Engineer: Let's begin with the two chains. The target is the C-type lysozyme inhibitor domain-containing protein from Methylobacterium.
Target sequence: MRCFVLLHALTGEPGAPPPEIYVNRDLITVATPVRLERGSAYAGANTLLSFNGNALRWVVETPAEVMRAPCVVGKGGPPD
Starting binder, a 66-residue minibinder: MKRVKLRVTRKGLIKLLIIYLNRAGKKAKPKTLEEAIKLAEKNGAKIERLSDDSYIFEFEDEGELQ

Structure prediction before any mutation:
Amino acid sequence: MRCFVLLHALTGEPGAPPPEIYVNRDLITVATPVRLERGSAYAGANTLLSFNGNALRWVVETPAEVMRAPCVVGKGGPPD
Amino acid sequence: MKRVKLRVTRKGLIKLLIIYLNRAGKKAKPKTLEEAIKLAEKNGAKIERLSDDSYIFEFEDEGELQ
């Protein structure tokens, strides 16, 4: 089963608006709440997402928002 | 590299150190928070305790996922 959620990523570039990304919520292993200090890279992130293979993603959404986000299954969802 | 500095609770620090040490080395298995802090500091992190349940965790991040 695939559940993609629309989140907003922090790239670490100052002043850039957070791009929209689709994240497969089924692949998230840990969602860690974070509070970044002023001037840090990824300032504005509220969650650090961990995936298999030590992949990380900084997102604007809080962990609760990530877990409550509606799944956007799309046309390519099961059964395809 | 991107420099990250964040404020966390004790529980939040434990979670982040697990992630951080996994990225730095696959076999690091500290038994206490104090051991985890020492290992992270040897790997280049800076950790400062502000109070009983408030820490500053500072480290270099490699940026986007590969």
Where on the target does the binder sit?

Analyst: On a patch mixing oily and charged residues. Target strands supply V30 to P33, L48 and L56 to W58; target loops supply G12 to P14, V34 to E37 and S40 to Y42. The binder's first strand runs along those loops, its backbone bonding to R35, E37, S40 and A41. From that strand, V4 and L6 cover oily target residues, while K2 and R7 pair with the acids E13 and E37. The binder's first helix rests L16 on T32, and I19 and R23 on L56. Its third strand puts F59 on W58. Everything here, structures and outcomes alike, is computed; nobody has measured any of it.

Engineer: Round one is V4→T + F59→V + L65→W. Does the variant hold on to the target more tightly?

Analyst: Seemingly not; its predicted grip loosens, so the start remains the running best. V4, on the first strand, covers target Y42 and W58, and F59 also covers W58. L65, in the tail loop, has no steady contact. The variant's pose is too uncertain to show new contacts. T4 is more polar and V59 smaller, so both probably cover W58 less well, but the changes come together.

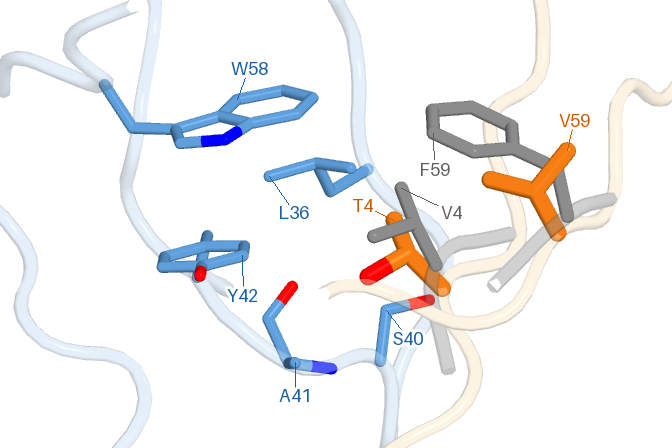
V4→T and F59→V, with old side chains gray, new ones orange, and target residues L36, S40, A41, Y42 and W58 blue. The close-ups each come from a single predicted structure, whose polar contacts are dashed; the text goes by what most predictions agree on, which may be fewer bonds.

Engineer: Next, V4→Q + K5→R + I19→L. Does this improve binding, or is it a liability?

Analyst: It's a predicted liability, and the running best stays. V4 sits against Y42 and W58. Its neighbor K5 lies along E37, with its backbone bonded to E37 and S40, and I19 on the helix covers L56. None of these contacts can be read reliably in the variant. R5 keeps the positive charge and L19 stays oily, so polar Q4 is perhaps the likeliest weak point, though nothing isolates it.

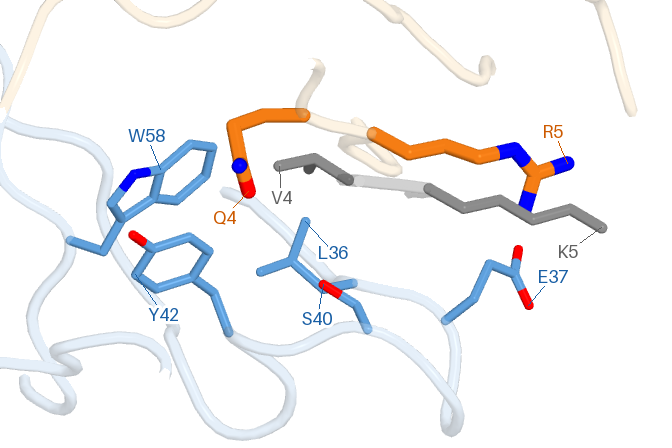
V4→Q and K5→R, near target residues L36, E37, S40, Y42 and W58.

Engineer: Now K15→R + E64→M + Q66→N. Is this predicted to be the better binder?

Analyst: Yes, predicted better, and all three changes carry forward. On the helix, K15 only grazes T32, whereas R15 lies against V30. In the tail loop, E64 just reaches Y42, whereas M64 covers L56. Position 66 has no steady contact either way. Swapping a charged side chain for an oily one beside L56 plausibly helps, but the round doesn't separate M64 from R15.

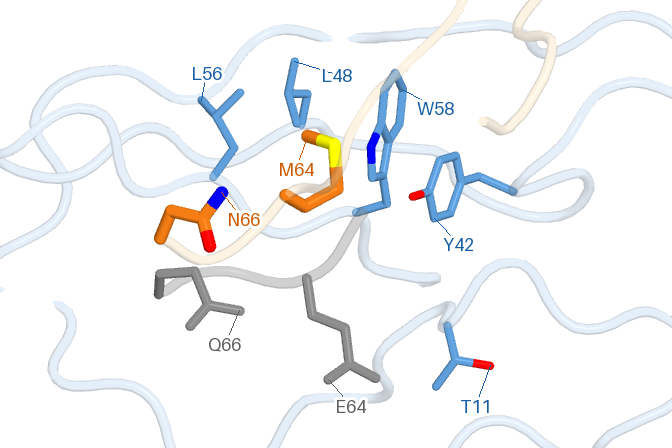
E64→M and Q66→N, near target residues T11, Y42, L48, L56 and W58.

Engineer: On that new running best, L6→A + T9→S + R10→K. Does it outperform?

Analyst: No, the two are predicted to perform alike, so the running best stays. L6, mid-strand, covers V34, L36 and W58; the much smaller A6 only grazes R35 and L36. M64 also loses its contact with L56. Positions 9 and 10 don't touch the target before or after. The contacts alone would suggest a loss, and they don't explain why none is predicted.

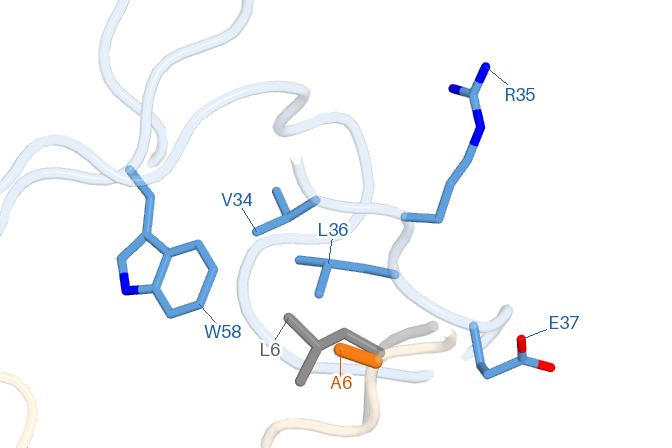
L6→A, near target residues V34, R35, L36, E37 and W58.

Engineer: Then R7→L + R15→A + L16→M. Does the variant hold on more tightly?

Analyst: Seemingly not; its grip is expected to loosen by a large margin, and the running best is unchanged. R7 pairs its charge with E37 and bonds to R35 through its backbone. R15 covers V30 and L16 covers T32. No dependable pose replaces those contacts. L7 can't pair with E37, and A15 is probably too short to cover V30, but the damage can't be divided among the three.

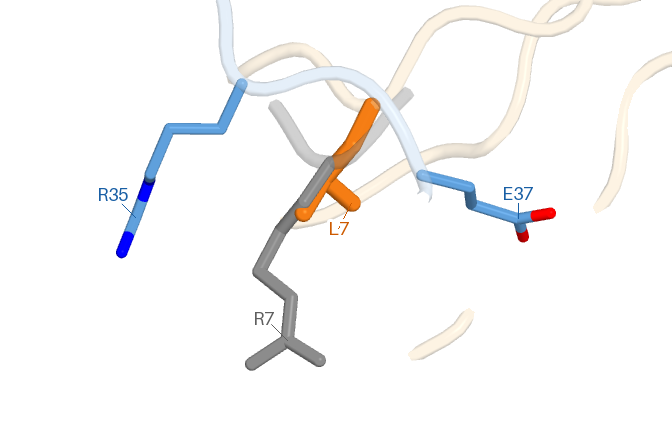
R7→L, near target residues R35 and E37.

Engineer: K2→L + I56→V. Improvement or liability?

Analyst: A severe liability, by prediction, and neither change is kept. K2, in the loop before the first strand, lies over G12, A41 and Y42. I56, on the third strand, touches E37. The variant gives no contacts worth trusting. L2 gives up a positive charge in a neighborhood that includes the acid E13, which may matter more than the slight trim at position 56.

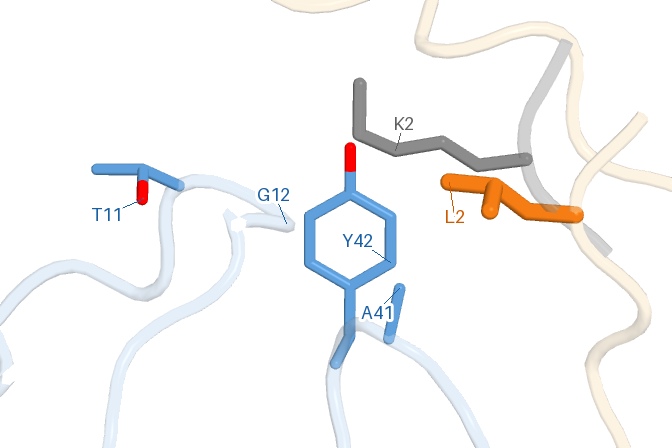
K2→L, near target residues T11, G12, A41 and Y42.

Engineer: R3→F + L6→W + D61→L. Is this the better binder, as predicted?

Analyst: No, it's predicted far worse, and the running best holds. R3 bonds to A41 through its backbone, L6 covers V34, L36 and W58, and D61, in the tail loop, hydrogen-bonds to Y42. The new pose is unreliable at all three. W6 is much larger than leucine and may not fit its space, while L61 can't make D61's hydrogen bond. The blame stays shared.

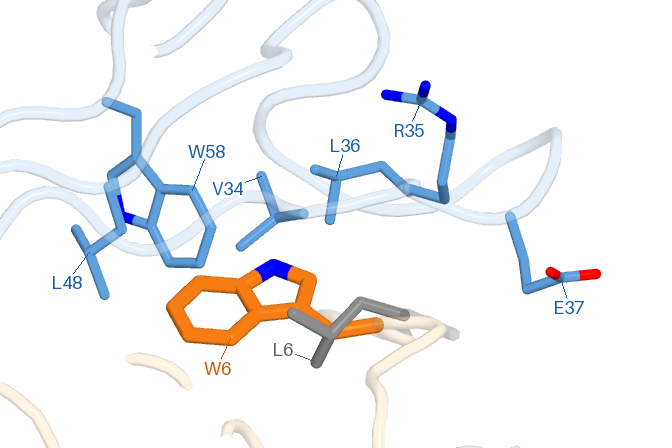
L6→W, near target residues V34, R35, L36, E37, L48 and W58.

Engineer: T9→S + G63→Y + L65→S. Does it outperform the running best?

Analyst: Yes, it's predicted to outperform, and all three changes carry forward. Yet S9 and Y63 make no steady target contact, and S65 only grazes Y42 and L56, much as L65 grazes L56. Nearby, M64's backbone gains a hydrogen bond to W58. Against that, K2 loses Y42, V4 loses W58 and L6 loses V34. The contacts don't clearly account for the gain.

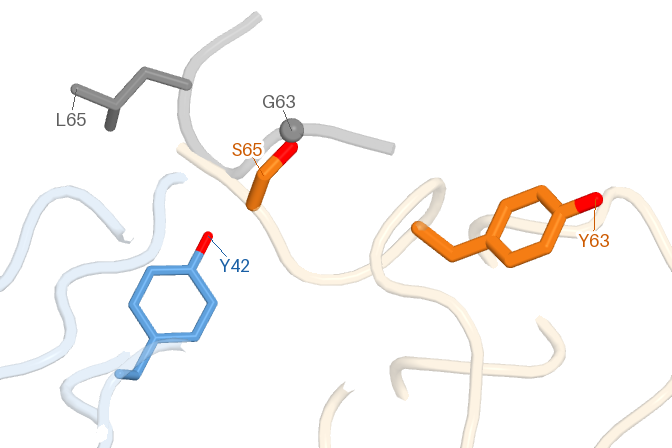
L65→S and G63→Y, near target residue Y42.

Engineer: With those in place, K2→E + K5→E + L6→F. Does the variant grip more tightly?

Analyst: Seemingly not; the modelled grip is far looser, and the running best stays. K2 covers G12 and A41, K5 lies along E37, and L6 covers L36 and W58. The variant offers no firm contacts in exchange. Two lysines become acids near the target's own acids, E13 and E37, so repulsion is a reasonable suspect. F6 arrives with them and can't be judged separately.

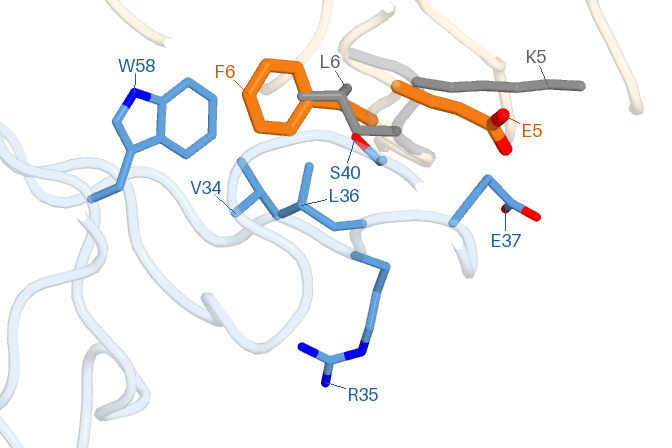
L6→F and K5→E, near target residues V34, R35, L36, E37, S40 and W58.

Engineer: L6→F + M64→E + N66→Q. Does it improve binding, or is it a liability?

Analyst: It's a large predicted liability, so nothing is carried over. L6 covers L36 and W58, M64's backbone bonds to W58, and N66 grazes L56 and R57. None survives in a pose that can be relied on. E64 puts a charge back near oily L56, and F6 is bulkier than leucine; either could hurt.

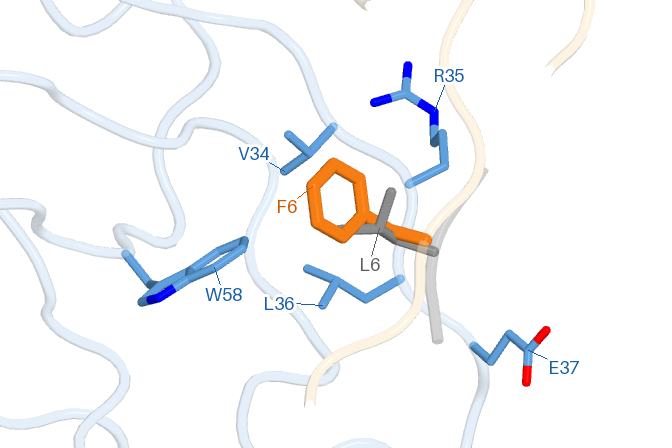
L6→F, near target residues V34, R35, L36, E37 and W58.

Engineer: R7→T + S54→E. Is this variant predicted to be better?

Analyst: Yes, predicted better, and both changes join the running best. T7 keeps the backbone bond to R35 and lies against it. On the third strand, S54 touches nothing steadily, while E54 forms a salt bridge with R35, a natural match of opposite charges. Elsewhere, K5 now pairs with E37, L6 regains V34 and R15 regains V30. The two changes aren't tested apart.

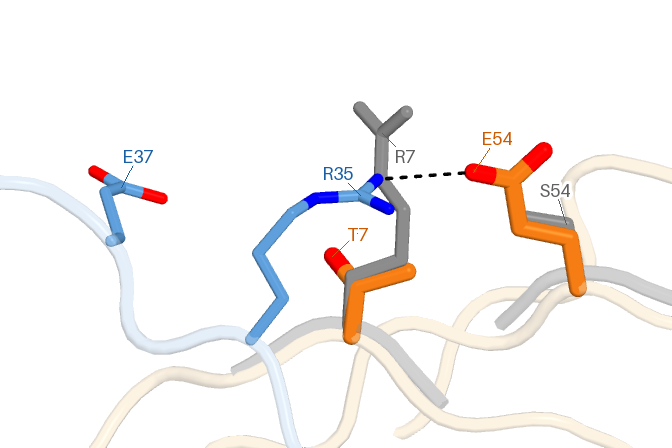
R7→T and S54→E, near target residues R35 and E37.

Engineer: K2→D + L16→R + F59→Y. Does it outperform?

Analyst: No, it's predicted to underperform badly, and the running best stays. K2 covers G12 and A41, L16 covers T32 and F59 covers W58, and the variant's own contacts are too uncertain to read. D2 brings a negative charge near E13, R16 replaces an oily residue with a charged one, and Y59 adds a polar group against W58. Any of these might contribute.

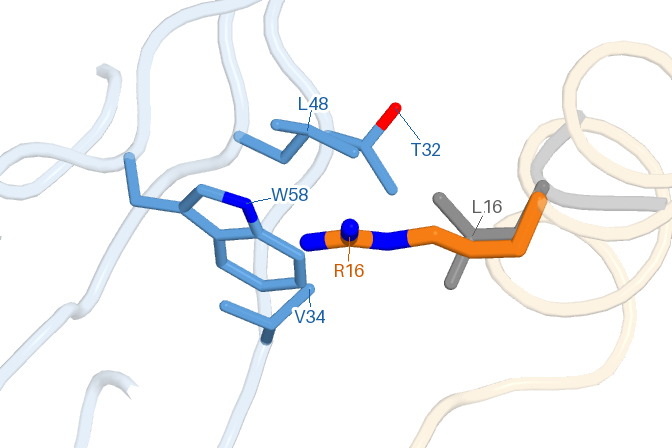
L16→R, near target residues T32, V34, L48 and W58.

Engineer: L6→F + T7→K + N66→Q. Does the variant hold on more tightly?

Analyst: Seemingly not; its computed grip is much weaker, and the running best is unchanged. L6 covers V34, L36 and W58, T7 lies against R35 with a backbone bond there, and N66 touches R57. No clear pose emerges to replace them. K7 sets a positive charge beside R35, and F6 is again larger than leucine, but the round can't tell them apart.

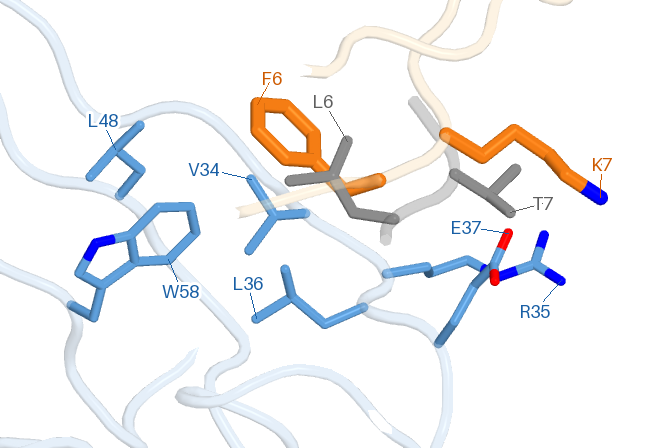
L6→F and T7→K, near target residues V34, R35, L36, E37, L48 and W58.

Engineer: T7→R + G12→A. Improvement or liability?

Analyst: A liability, by prediction, and neither change is kept. R7 retains T7's contacts with R35 and adds a salt bridge to E37. But K5 loses its own salt bridge to E37, E54 loses R35, and V8 loses V34. The helix's A12 only grazes T32 and P33, little more than G12 does. One charge pair is gained and two are lost, which may be why the trade looks poor.

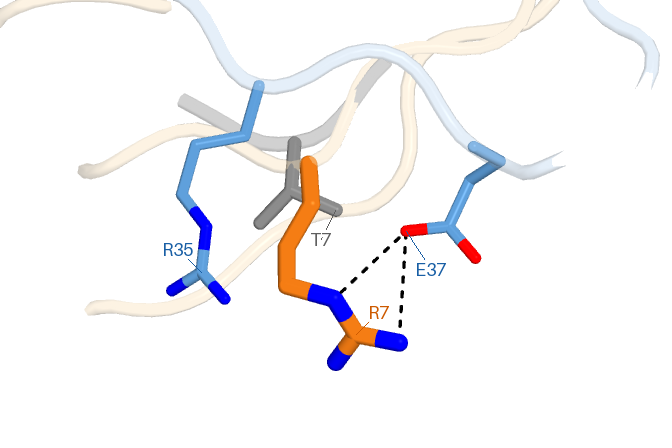
T7→R, near target residues R35 and E37.

Engineer: T7→R again, now with D61→A + E62→K. Is this the better binder, as predicted?

Analyst: Yes, predicted better, and all three changes carry forward. R7 again pairs with E37 while holding R35, and K5 again gives up its salt bridge. A61 loses D61's hydrogen bond to Y42 and only grazes A41 and Y42. K62 touches nothing steadily, K2 loses A41, and M64 now reaches W58 as well as L56. That extra oily cover may help, but the contacts explain the gain only partly. The same T7→R fares differently with different partners.

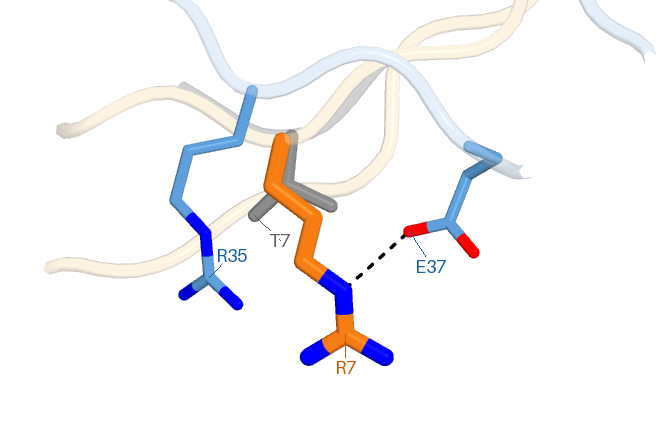
T7→R, near target residues R35 and E37.

Engineer: L6→Q + M64→Q + S65→N. Does it outperform the running best?

Analyst: No, it's predicted to fall far short, and the running best stays. L6 covers V34, L36 and W58, M64 covers L56 and W58, and S65 grazes Y42 and L56. The variant's contacts can't be trusted. Two oily side chains become polar where the target is largely oily, a likely mismatch, though the three changes share the result.

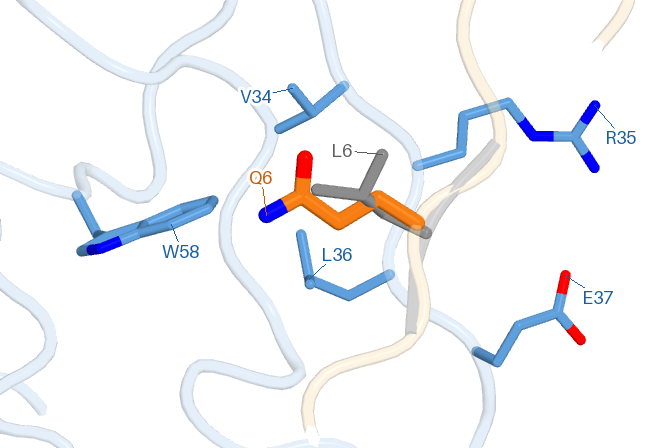
L6→Q, near target residues V34, R35, L36, E37 and W58.

Engineer: L6→F + L21→T. Does the variant grip more tightly?

Analyst: Seemingly not; the predicted grip is far looser, so neither change is kept. L6 has the same three oily partners, while L21, on the helix, has no steady target contact to lose. The new pose is unclear. The extra bulk of F6 is a plausible cause, but T21 might also matter in ways these contacts don't show.

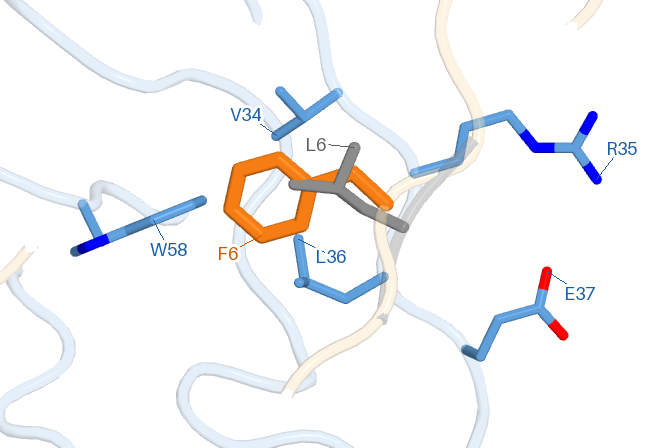
L6→F, near target residues V34, R35, L36, E37 and W58.

Engineer: K2→E + E54→Q + F59→L. Does it improve binding, or is it a liability?

Analyst: It's a heavy predicted liability, and the running best stands. K2's side chain hydrogen-bonds to the backbone of G12, E54 now only grazes R35, and F59 covers W58. The variant yields no dependable contacts. E2 reverses the charge near E13, and L59 loses the aromatic ring facing W58; both are fair suspects, neither proven.

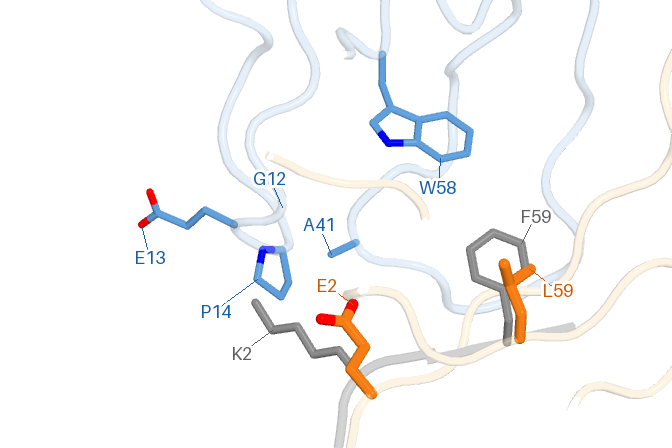
K2→E and F59→L, near target residues G12, E13, P14, A41 and W58.

Engineer: So which design ends up on top?

Analyst: The one from the T7→R + D61→A + E62→K round, predicted to be far better than the start.
Final binder sequence: MKRVKLRVSRKGLIRLLIIYLNRAGKKAKPKTLEEAIKLAEKNGAKIERLSDDEYIFEFEAKYMSN
It differs from the start at nine positions: R15, E54, S9 and the tail residues A61, K62, Y63, M64, S65 and N66. Position 7 is back to its original arginine.

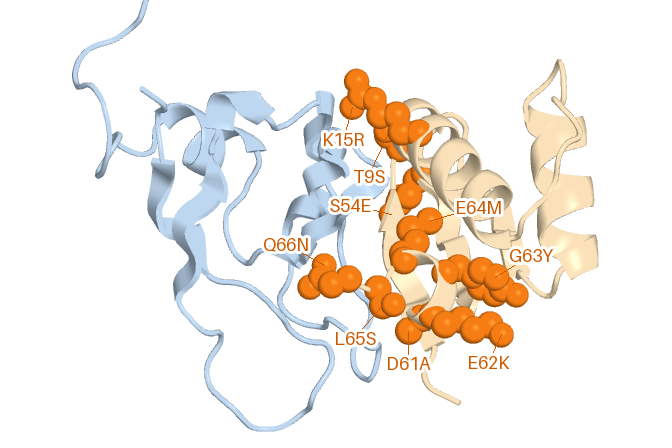
The whole final complex, with the target pale blue, the binder pale orange, and side chains that differ from the start as orange spheres.

Engineer: What does this target want from a binder?

Analyst: The predictions favor a first strand that bonds along R35, E37, S40 and A41 through its backbone, with oily side chains at V4 and L6. Threonine or glutamine at 4 appears only in weaker variants. At 6, alanine is tolerated in its one trial, whereas phenylalanine, tryptophan and glutamine appear only in far weaker ones.

Positive charge suits K2 and K5, close to E13 and E37; acids there are best avoided. Position 7 is more flexible: both arginine and threonine occur in improved designs, depending on their partners.

F59 looks worth keeping against W58, since valine, tyrosine and leucine all coincide with losses. On the helix, L16 and I19 seem best left alone, and R15 suits V30. In the tail, M64 suits L56 and W58, while glutamate or glutamine there accompanies large losses.

Nearly all of this comes from changes made together, so these are leanings rather than rules. Testing the changes singly would show which ones matter.